# Nanobody design against ribosomal silencing factor RsfS

The target is ribosomal silencing factor RsfS from Pseudomonadota.

Target sequence: MTDLEHILSSLDDMKGVDITPLDVSTLTSITDHMVIVTGKNTRHTRSMMLALIDLYPSLTCGKPVIEGDDYNEWILVNFGDVIVHIMLAHVRDYYAIEKLWSKDL

Starting nanobody, numbered sequentially: QVQLQESGGGLVQAGGSLRLSCAGSGRTSDIEAMAWFRQAPGKEREFVSSIIWESGATVYRDSVKGRFTIARDNAANAVYLQMNSLKPEDTAVYYCAAATYPFVLRYWGQGTQVTVSS

Computed backbone of the complex, before any changes:
Amino acid sequence: MTDLEHILSSLDDMKGVDITPLDVSTLTSITDHMVIVTGKNTRHTRSMMLALIDLYPSLTCGKPVIEGDDYNEWILVNFGDVIVHIMLAHVRDYYAIEKLWSKDL
Amino acid sequence: QVQLQESGGGLVQAGGSLRLSCAGSGRTSDIEAMAWFRQAPGKEREFVSSIIWESGATVYRDSVKGRFTIARDNAANAVYLQMNSLKPEDTAVYYCAAATYPFVLRYWGQGTQVTVSS
């Protein structure tokens, strides 16, 4: 399994909502994939973050870097080649981040 | 750390054209994408168009495809929105936004009013 496949499987197991992987490797050099997932509440966003942190022994990358706001409404989990955005629904809708990369929308 | 300034708004008759500009200043080397949003009175802000700085890839909302064109000017750290075949429903305040690592829309301009009369 690729690192991306491990990450997507973990988010699905944690019942992440609207898990959206985006291949950005031809659009930017910053990462290969953006993954956007919605959490139902801030406890759920934090739980998904912790599950992703625990994946690193199964991945080809090291431990991820964690960023985000102080309230877990938007959490970034950066594995290098994959960056995961874990957000509450209203945060995701407001910023519309996936629109930036959605070729031919 | 990034300041955005929109210009080019105004009043135009339906079927007309306007060209919006958005100039960035400050730490503009951090910009990863630029986008246009718009907000009509009493409505939520909505995405219009975006451009990825590195690749030049563009996205348009369906209702503006074929009428609007986003383009960049690398020398000025600026983007333009060419708006053709304008309709009264295009009337809104247009906002420029800049995304910085990791493609988060962190910086917003003050907006420029576009009014399309029938």
């Amino acid at each position: 399994m690729t690192d991306l496949e491990h990450i997507l499987s973990s988010l699905d197991d944690m019942k992440g909502v609207d898990i959206t992987p985006l291949d950005v490797s031809t659009l930017t050099s910053i990462t290969d994939h953006m993954v956007i997932v919605t959490g139902k509440n801030t406890r759920h966003t934090r739980s998904m973050m912790l599950a992703l942190i625990d994946l690193y022994p199964s991945l080809t990358c090291g431990k991820p870097v964690i960023e985000g706001d102080d309230y877990n409404e938007w959490i970034l989990v950066n594995f290098g080649d994959v960056i995961v955005h874990i957000m509450l629904a209203h945060v995701r809708d407001y910023y519309a981040i996936e629109k930036l990369w959605s070729k031919d929308l | 750390q990034v300041q955005l300034q929109e210009s080019g708004g105004g009043l135009v008759q339906a079927g007309g054209s306007l060209r919006l500009s958005c100039a960035g200043s400050g730490r503009t080397s951090d910009i990863e994408a630029m986008a246009w949003f718009r907000q009509a009175p009493g409505k939520e802000r909505e995405f219009v168009s975006s451009i990825i700085w590195e690749s030049g890839a563009t996205v348009y909302r369906d209702s503006v495809k074929g009428r609007f064109t986003i383009a960049r000017d690398n020398a000025a750290n600026a983007v333009y929105l060419q708006m053709n075949s304008l309709k009264p429903e295009d009337t809104a305040v247009y906002y420029c936004a800049a995304a910085t690592y990791p493609f988060v829309l962190r910086y917003w301009g003050q907006g420029t009013q576009v009014t399309v009369s029938s």

All structures and outcomes here are model predictions, and none has been tested by experiment.

## CDR2 and the CDR3 loop

The first variant combines E54K and P102I. In the starting template, binder E54 in CDR2 hydrogen-bonds to target loop residues T28 and S29, and binder P102 in CDR3 rests on target L76 and I83. Per the model, the pair probably impairs recognition of the target severely. No reliable complex emerges. Reversing a charge and removing a loop-stiffening proline could each contribute, but their effects cannot be separated.

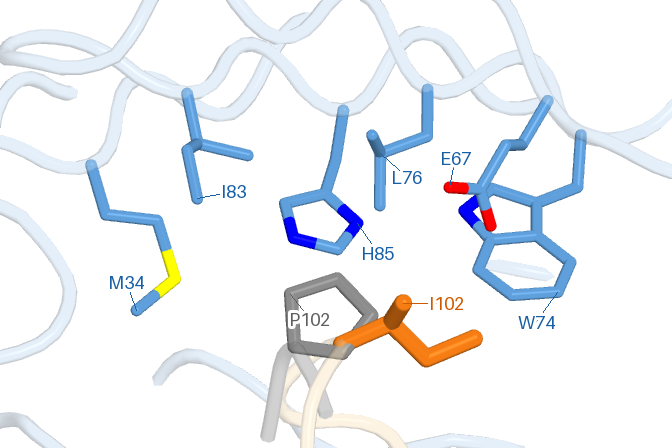
P102I is shown near target L76 and I83, with the old side chain gray, the new one orange and target residues blue. The close-ups each come from a single predicted structure, whose polar contacts are dashed; some don't hold up in repeat predictions, and the text doesn't count them.

The next variant carries V59P and V104R, replacing binder valines that touch target S102 and W74, respectively. With these replacements, the binder is expected to bind more tightly, and this variant becomes the template. P59 keeps the S102 contact, while R104 lies against target W74 and L76 and hydrogen-bonds to the W74 backbone. Binder framework residues F37 and R45 also reach target Y95 and Y94. The wider footprint may explain the gain, though neither replacement can take sole credit.

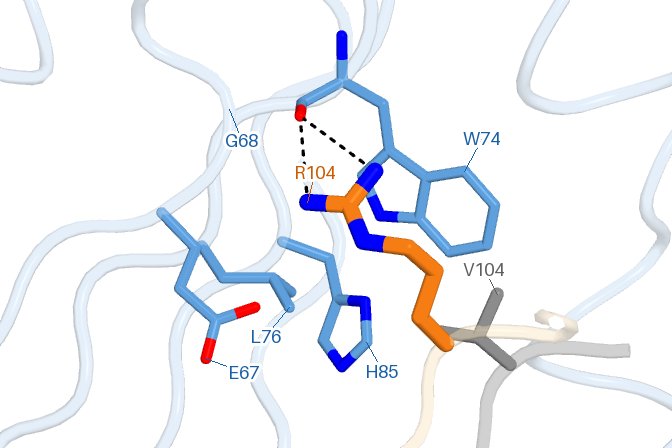
V104R is shown with target E67, W74 and L76.

I52R puts a charge in CDR2, where the binder's isoleucine sits against target L27 and W101. Upon this replacement, the complex is predicted to form far less readily. The model finds no dependable placement for the binder, which suggests that this template's surroundings cannot accommodate a long, charged side chain here.

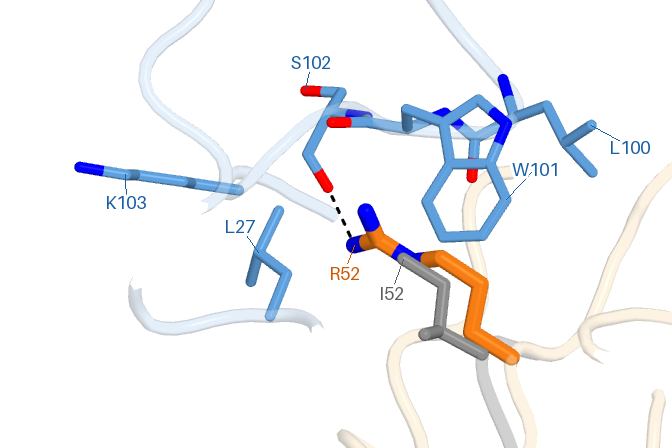
I52R is shown with target L27, L100 and W101.

## CDR3 against the target's strands and helix

R104F removes the binder arginine that touches target W74 and L76 and bonds to the W74 backbone. The calculations indicate that it disfavors complex formation. The phenylalanine covers target G68, W74 and L76, but the hydrogen bond is gone. Nonpolar contact alone seems a poor substitute for a side chain that both packs and donates a hydrogen bond.

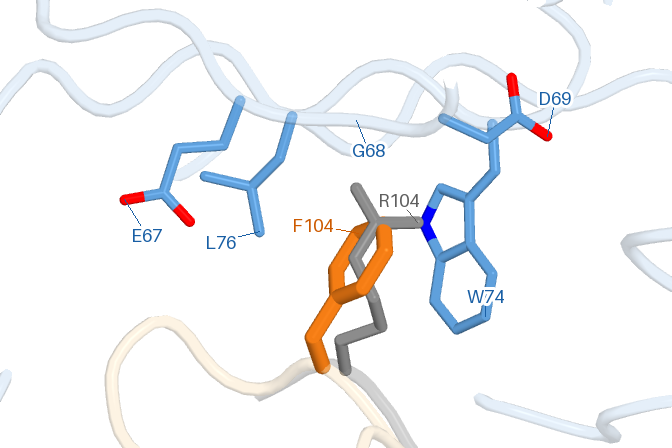
R104F is shown with target G68, W74 and L76.

F103W enlarges the binder ring that nestles among target I30, T31, M34, I83 and W101. The predicted interaction between the target and this variant suffers greatly. No credible pose remains, perhaps because this largely hydrophobic pocket fits phenylalanine too closely to admit an indole.

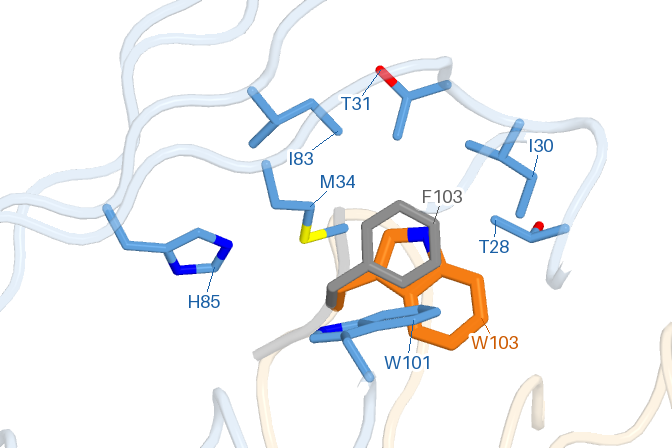
F103W is shown with target I30, T31, M34, I83 and W101.

F103L changes the same pocket residue, together with L105R, which replaces a binder leucine lying on target Y95, I97 and L100. Per the model, the combination probably weakens recognition drastically, and the binder cannot be placed with confidence. Leucine may underfill the pocket, and arginine may be ill suited to the nonpolar patch. Either could be responsible.

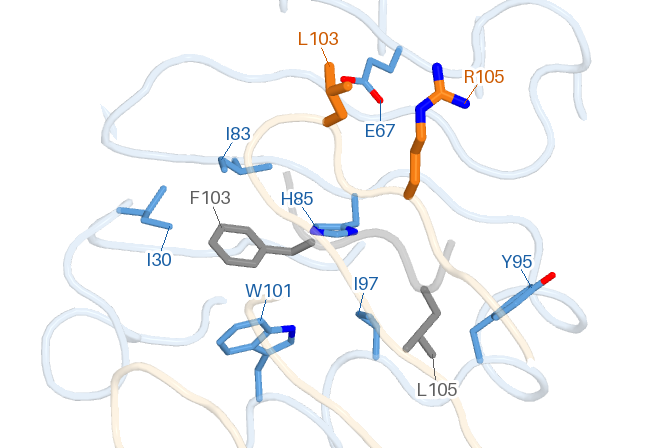
F103L and L105R are shown with the variant laid onto the earlier design's pose, near target I30, I83, Y95, I97 and W101.

R106W replaces a binder arginine that forms a salt bridge with target E67. With R106W, the binder is expected to bind less tightly. The tryptophan reaches target W74, Y95, I97 and L100, but the salt bridge disappears, as do the contacts of binder A33, F37 and F47 with target W101, Y95 and A96. The bulky ring probably gains its packing at the expense of charge pairing and the fit nearby.

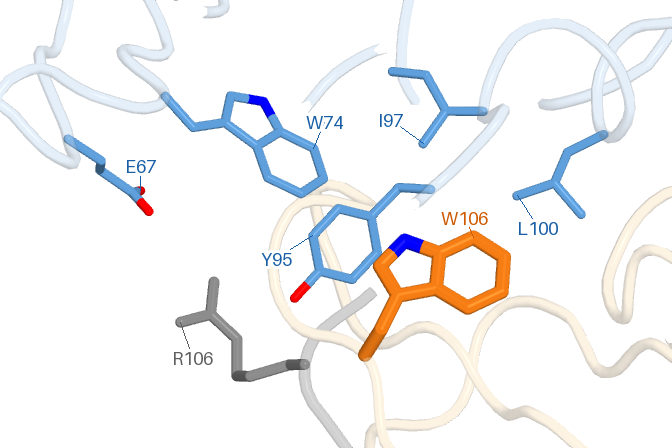
R106W is shown with target E67, W74, Y95, I97 and L100.

## CDR1, CDR2 and the target surface around L27 and W101

I52M substitutes a flexible side chain for the binder isoleucine that touches target L27 and W101. Upon this replacement, the complex is predicted to form less readily. Methionine keeps W101 but misses L27, while binder A33 loses target W101 and binder F103 loses target T31. Spanning both L27 and W101 appears to matter more than hydrophobicity alone.

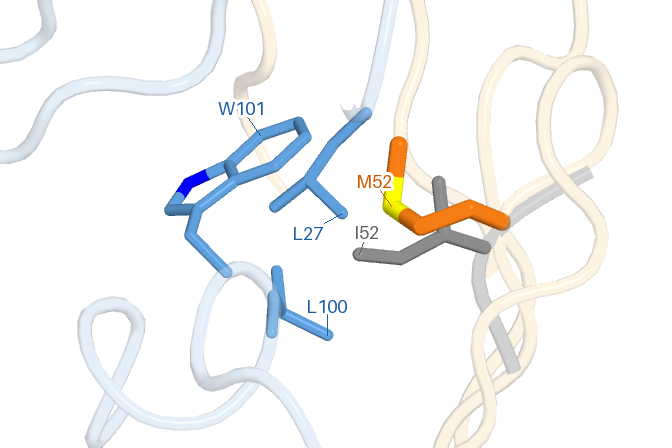
I52M is shown with target L27, L100 and W101.

E32L changes a CDR1 glutamate that rests on target I30. The calculations indicate that it favors complex formation, and the variant becomes the template. The leucine only grazes target I30 and W101, while binder F103 picks up target T28. Such light contacts explain little, though removing a charge from the edge of a hydrophobic patch may help.

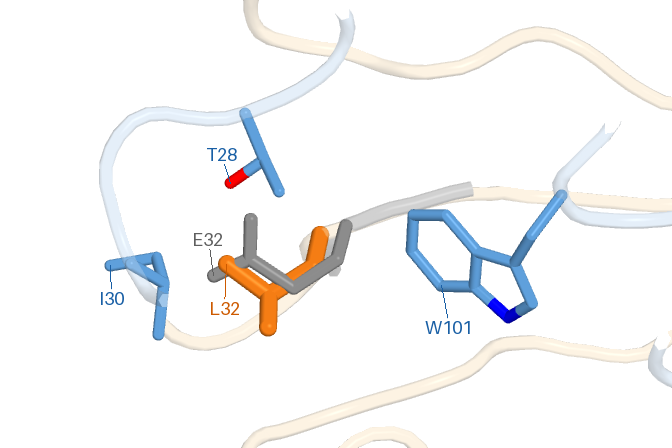
E32L is shown with target T28, I30 and W101.

L32G and R106S shorten two binder side chains, the leucine that brushes target I30 and W101 and the arginine paired with target E67. The predicted interaction with this variant suffers heavily. Neither new residue holds a lasting contact. Binder Y101 also loses its hydrogen bond to target N78, and binder F103 loses target T28 and T31. The combined replacements seem to loosen CDR3 well beyond position 106.

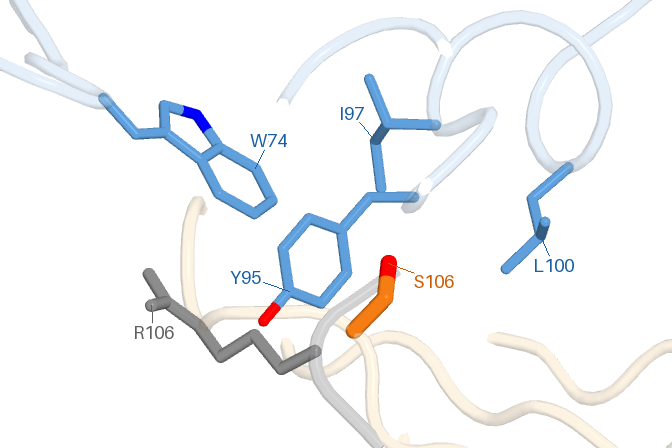
R106S is shown with the old binder laid onto the new pose, near target W74, Y95, I97 and L100.

E54R reverses the charge of the binder glutamate that hydrogen-bonds to target T28 and S29, including the S29 backbone. Per the model, it probably impairs recognition of the target. Arginine still touches both residues, but bonds only to the T28 backbone, and binder S55 loses its bond to the target L27 backbone. This loop's hydroxyl and amide groups likely suit an acceptor such as glutamate better than a donor.

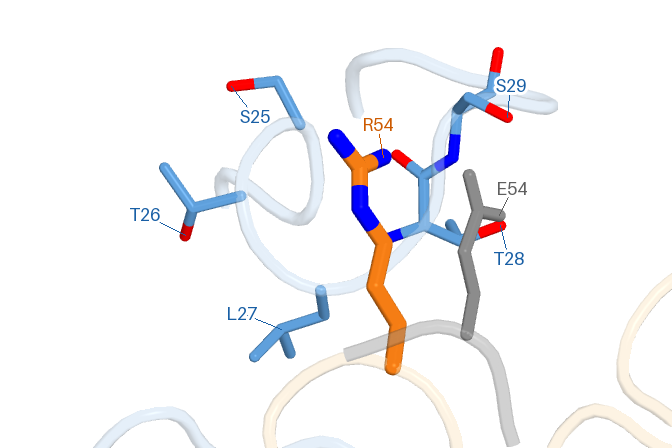
E54R is shown with target L27, T28 and S29.

S50H enlarges a binder serine that touches target L100 and hydrogen-bonds to its backbone. With S50H, the binder is expected to bind less tightly. Histidine keeps the contact without the bond, and binder A33, F47 and F103 lose target W101, L100 and T31, respectively. The ring may be too large to let the surfaces close.

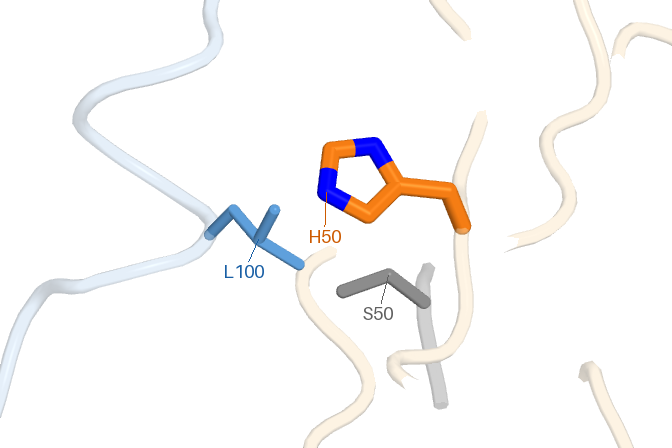
S50H is shown with target L100.

S55V replaces a binder serine that lies against target L27 and bonds to its backbone. Upon this replacement, the complex is predicted to form more readily, so V55 joins the template. Valine keeps the L27 contact and gives up the bond. A nonpolar partner for the leucine may be worth more than a hydrogen bond that water can also supply.

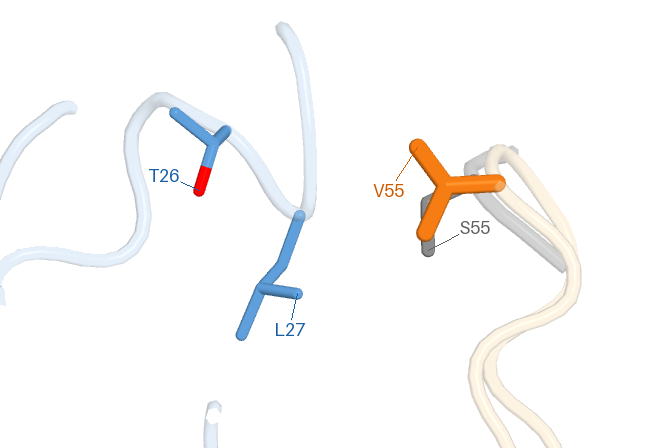
S55V is shown with target T26 and L27.

The next variant combines I52R, A57G, P59V and L105F. Binder I52 touches target L27 and W101, A57 skims target L27, and P59 skims target K99, L100 and S102. In CDR3, binder L105 rests on target Y95, I97 and L100. The calculations indicate that the set favors complex formation, and all four replacements are carried forward.

R52 spans target L27, L100 and W101 and hydrogen-bonds to the L100 backbone. G57 lightly touches target L100 and L105, V59 sits against target K99, L100 and L105, and F105 covers target Y95 and I97. Binder Y101 and P102 gain target I83, while binder F47 loses target K99 and L100. Because I52R alone was strongly disfavored in an earlier template, arginine seems to depend on its surroundings. G57 and V59 may give it room, but no replacement's share is isolated.

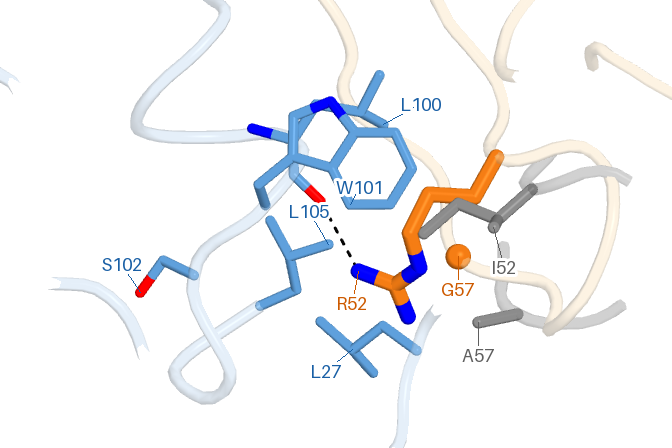
I52R and A57G are shown with target L27, L100, W101 and L105.

## Polar contacts of CDR2 and CDR3

Y101R replaces the binder tyrosine that lies on target I30 and I83 and hydrogen-bonds to target N78. The predicted interaction with this variant suffers. Arginine touches I30 and bonds to its backbone, but reaches neither I83 nor N78. Tyrosine probably fits better because its ring covers both isoleucines while positioning a hydroxyl at the asparagine.

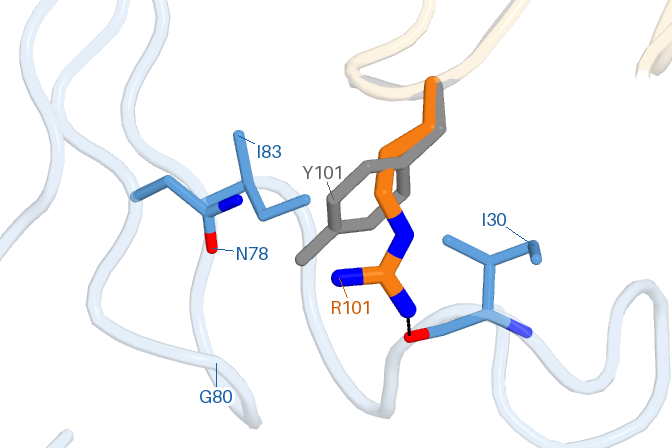
Y101R is shown with target I30, N78 and I83.

R52N shortens the binder arginine that spans target L27, L100 and W101 and bonds to the L100 backbone. Per the model, it probably impairs recognition sharply. Asparagine touches W101 and bonds to the L27 backbone, but loses L100, and binder L32 separates from target I30. In this template, arginine's reach appears important, and a hydrogen bond elsewhere does not compensate.

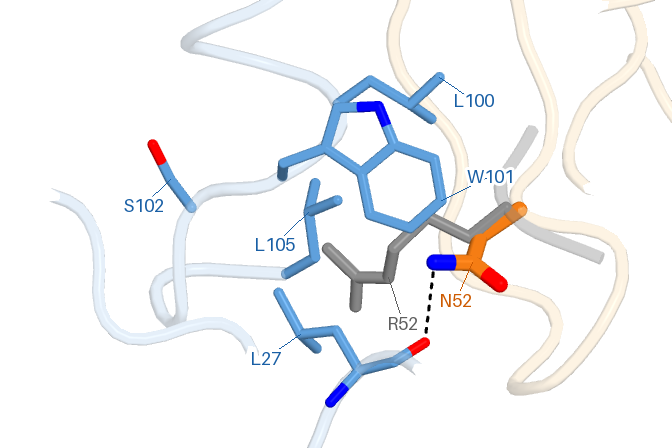
R52N is shown with target L27, L100 and W101.

R104N replaces a binder arginine that now pairs with target E67, besides touching target W74 and L76 and bonding to the W74 backbone. With R104N, the binder is expected to bind much less tightly. Asparagine retains only the W74 packing, while binder P102 loses target I83 and binder W108 loses target Y95. Short and neutral, it likely lacks both the reach and the charge this site favors.

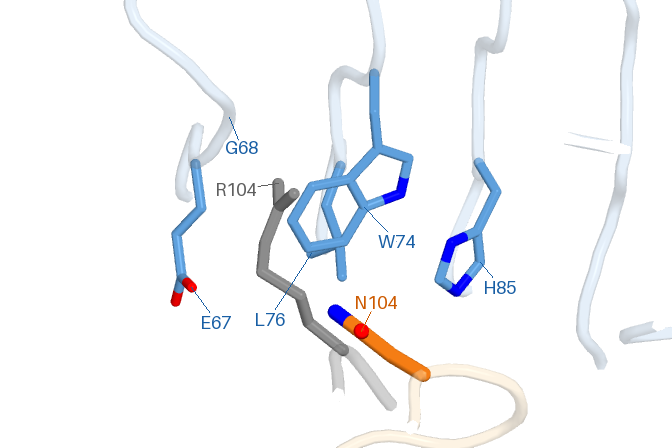
R104N is shown with target E67, W74 and L76.

S50T and Y101E alter the binder serine beside target L100 and the tyrosine that engages target I30, I83 and N78. Upon these replacements, the complex is predicted to form far less readily. T50 still touches L100, but E101 keeps only I30. Binder E54 gains a hydrogen bond to target T28, while binder R104 loses its salt bridge to target E67. Losing the tyrosine is a plausible cause, although a cost from threonine cannot be excluded.

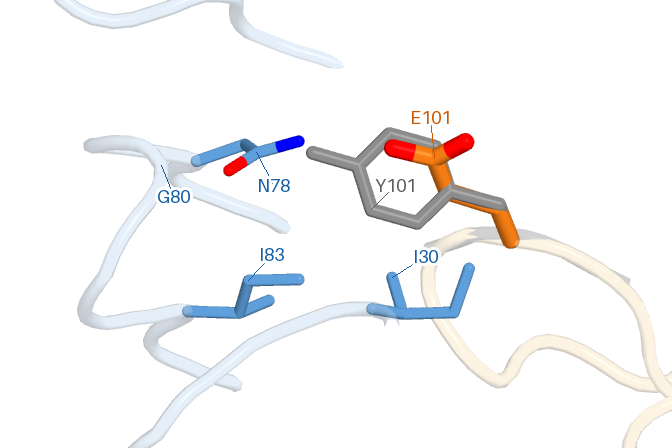
Y101E is shown with target I30, N78 and I83.

## What RsfS wants from a binder

The best design overall carries E32L, I52R, S55V, A57G, V104R and L105F, with position 59 back at its original valine. It is predicted to bind far better than the starting nanobody, and its interface is modelled with confidence.

Final sequence: QVQLQESGGGLVQAGGSLRLSCAGSGRTSDILAMAWFRQAPGKEREFVSSIRWEVGGTVYRDSVKGRFTIARDNAANAVYLQMNSLKPEDTAVYYCAAATYPFRFRYWGQGTQVTVSS

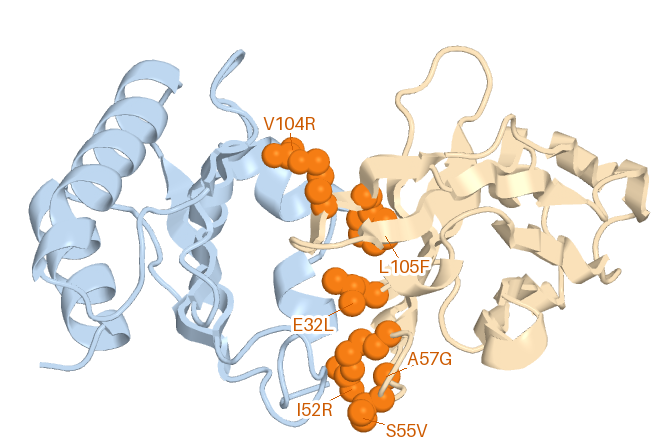
The final complex is shown with the target pale blue, the binder pale orange and the side chains that differ from the start as orange spheres.

The predictions favor an interface centered on CDR3. Binder F103 fills the pocket around target I30, M34, I83 and W101, while binder Y101 combines ring packing with a hydrogen bond to target N78. Arginines at binder positions 104 and 106 pair with target E67, and the one at 104 also engages target W74 and L76. Binder P102 and a hydrophobic residue at 105 are worth retaining, although both are changed only alongside other replacements. Binder framework residues F37, R45 and W108 extend the footprint over target Y94 and Y95.

In CDR1 and CDR2, the predictions favor leucine at binder position 32, a small serine at 50, glutamate at 54 for target T28 and S29, and valine at 55 against target L27. Position 52 prefers a side chain spanning target L27 and W101. Isoleucine serves in the earlier templates, while arginine is favored only in the design that also has G57, V59 and F105.

The predictions argue against enlarging binder positions 50 or 103, reversing the charge at 54, or replacing Y101 with a charged residue. They also discourage trading either CDR3 arginine for a neutral side chain, even an aromatic one that touches more of the target.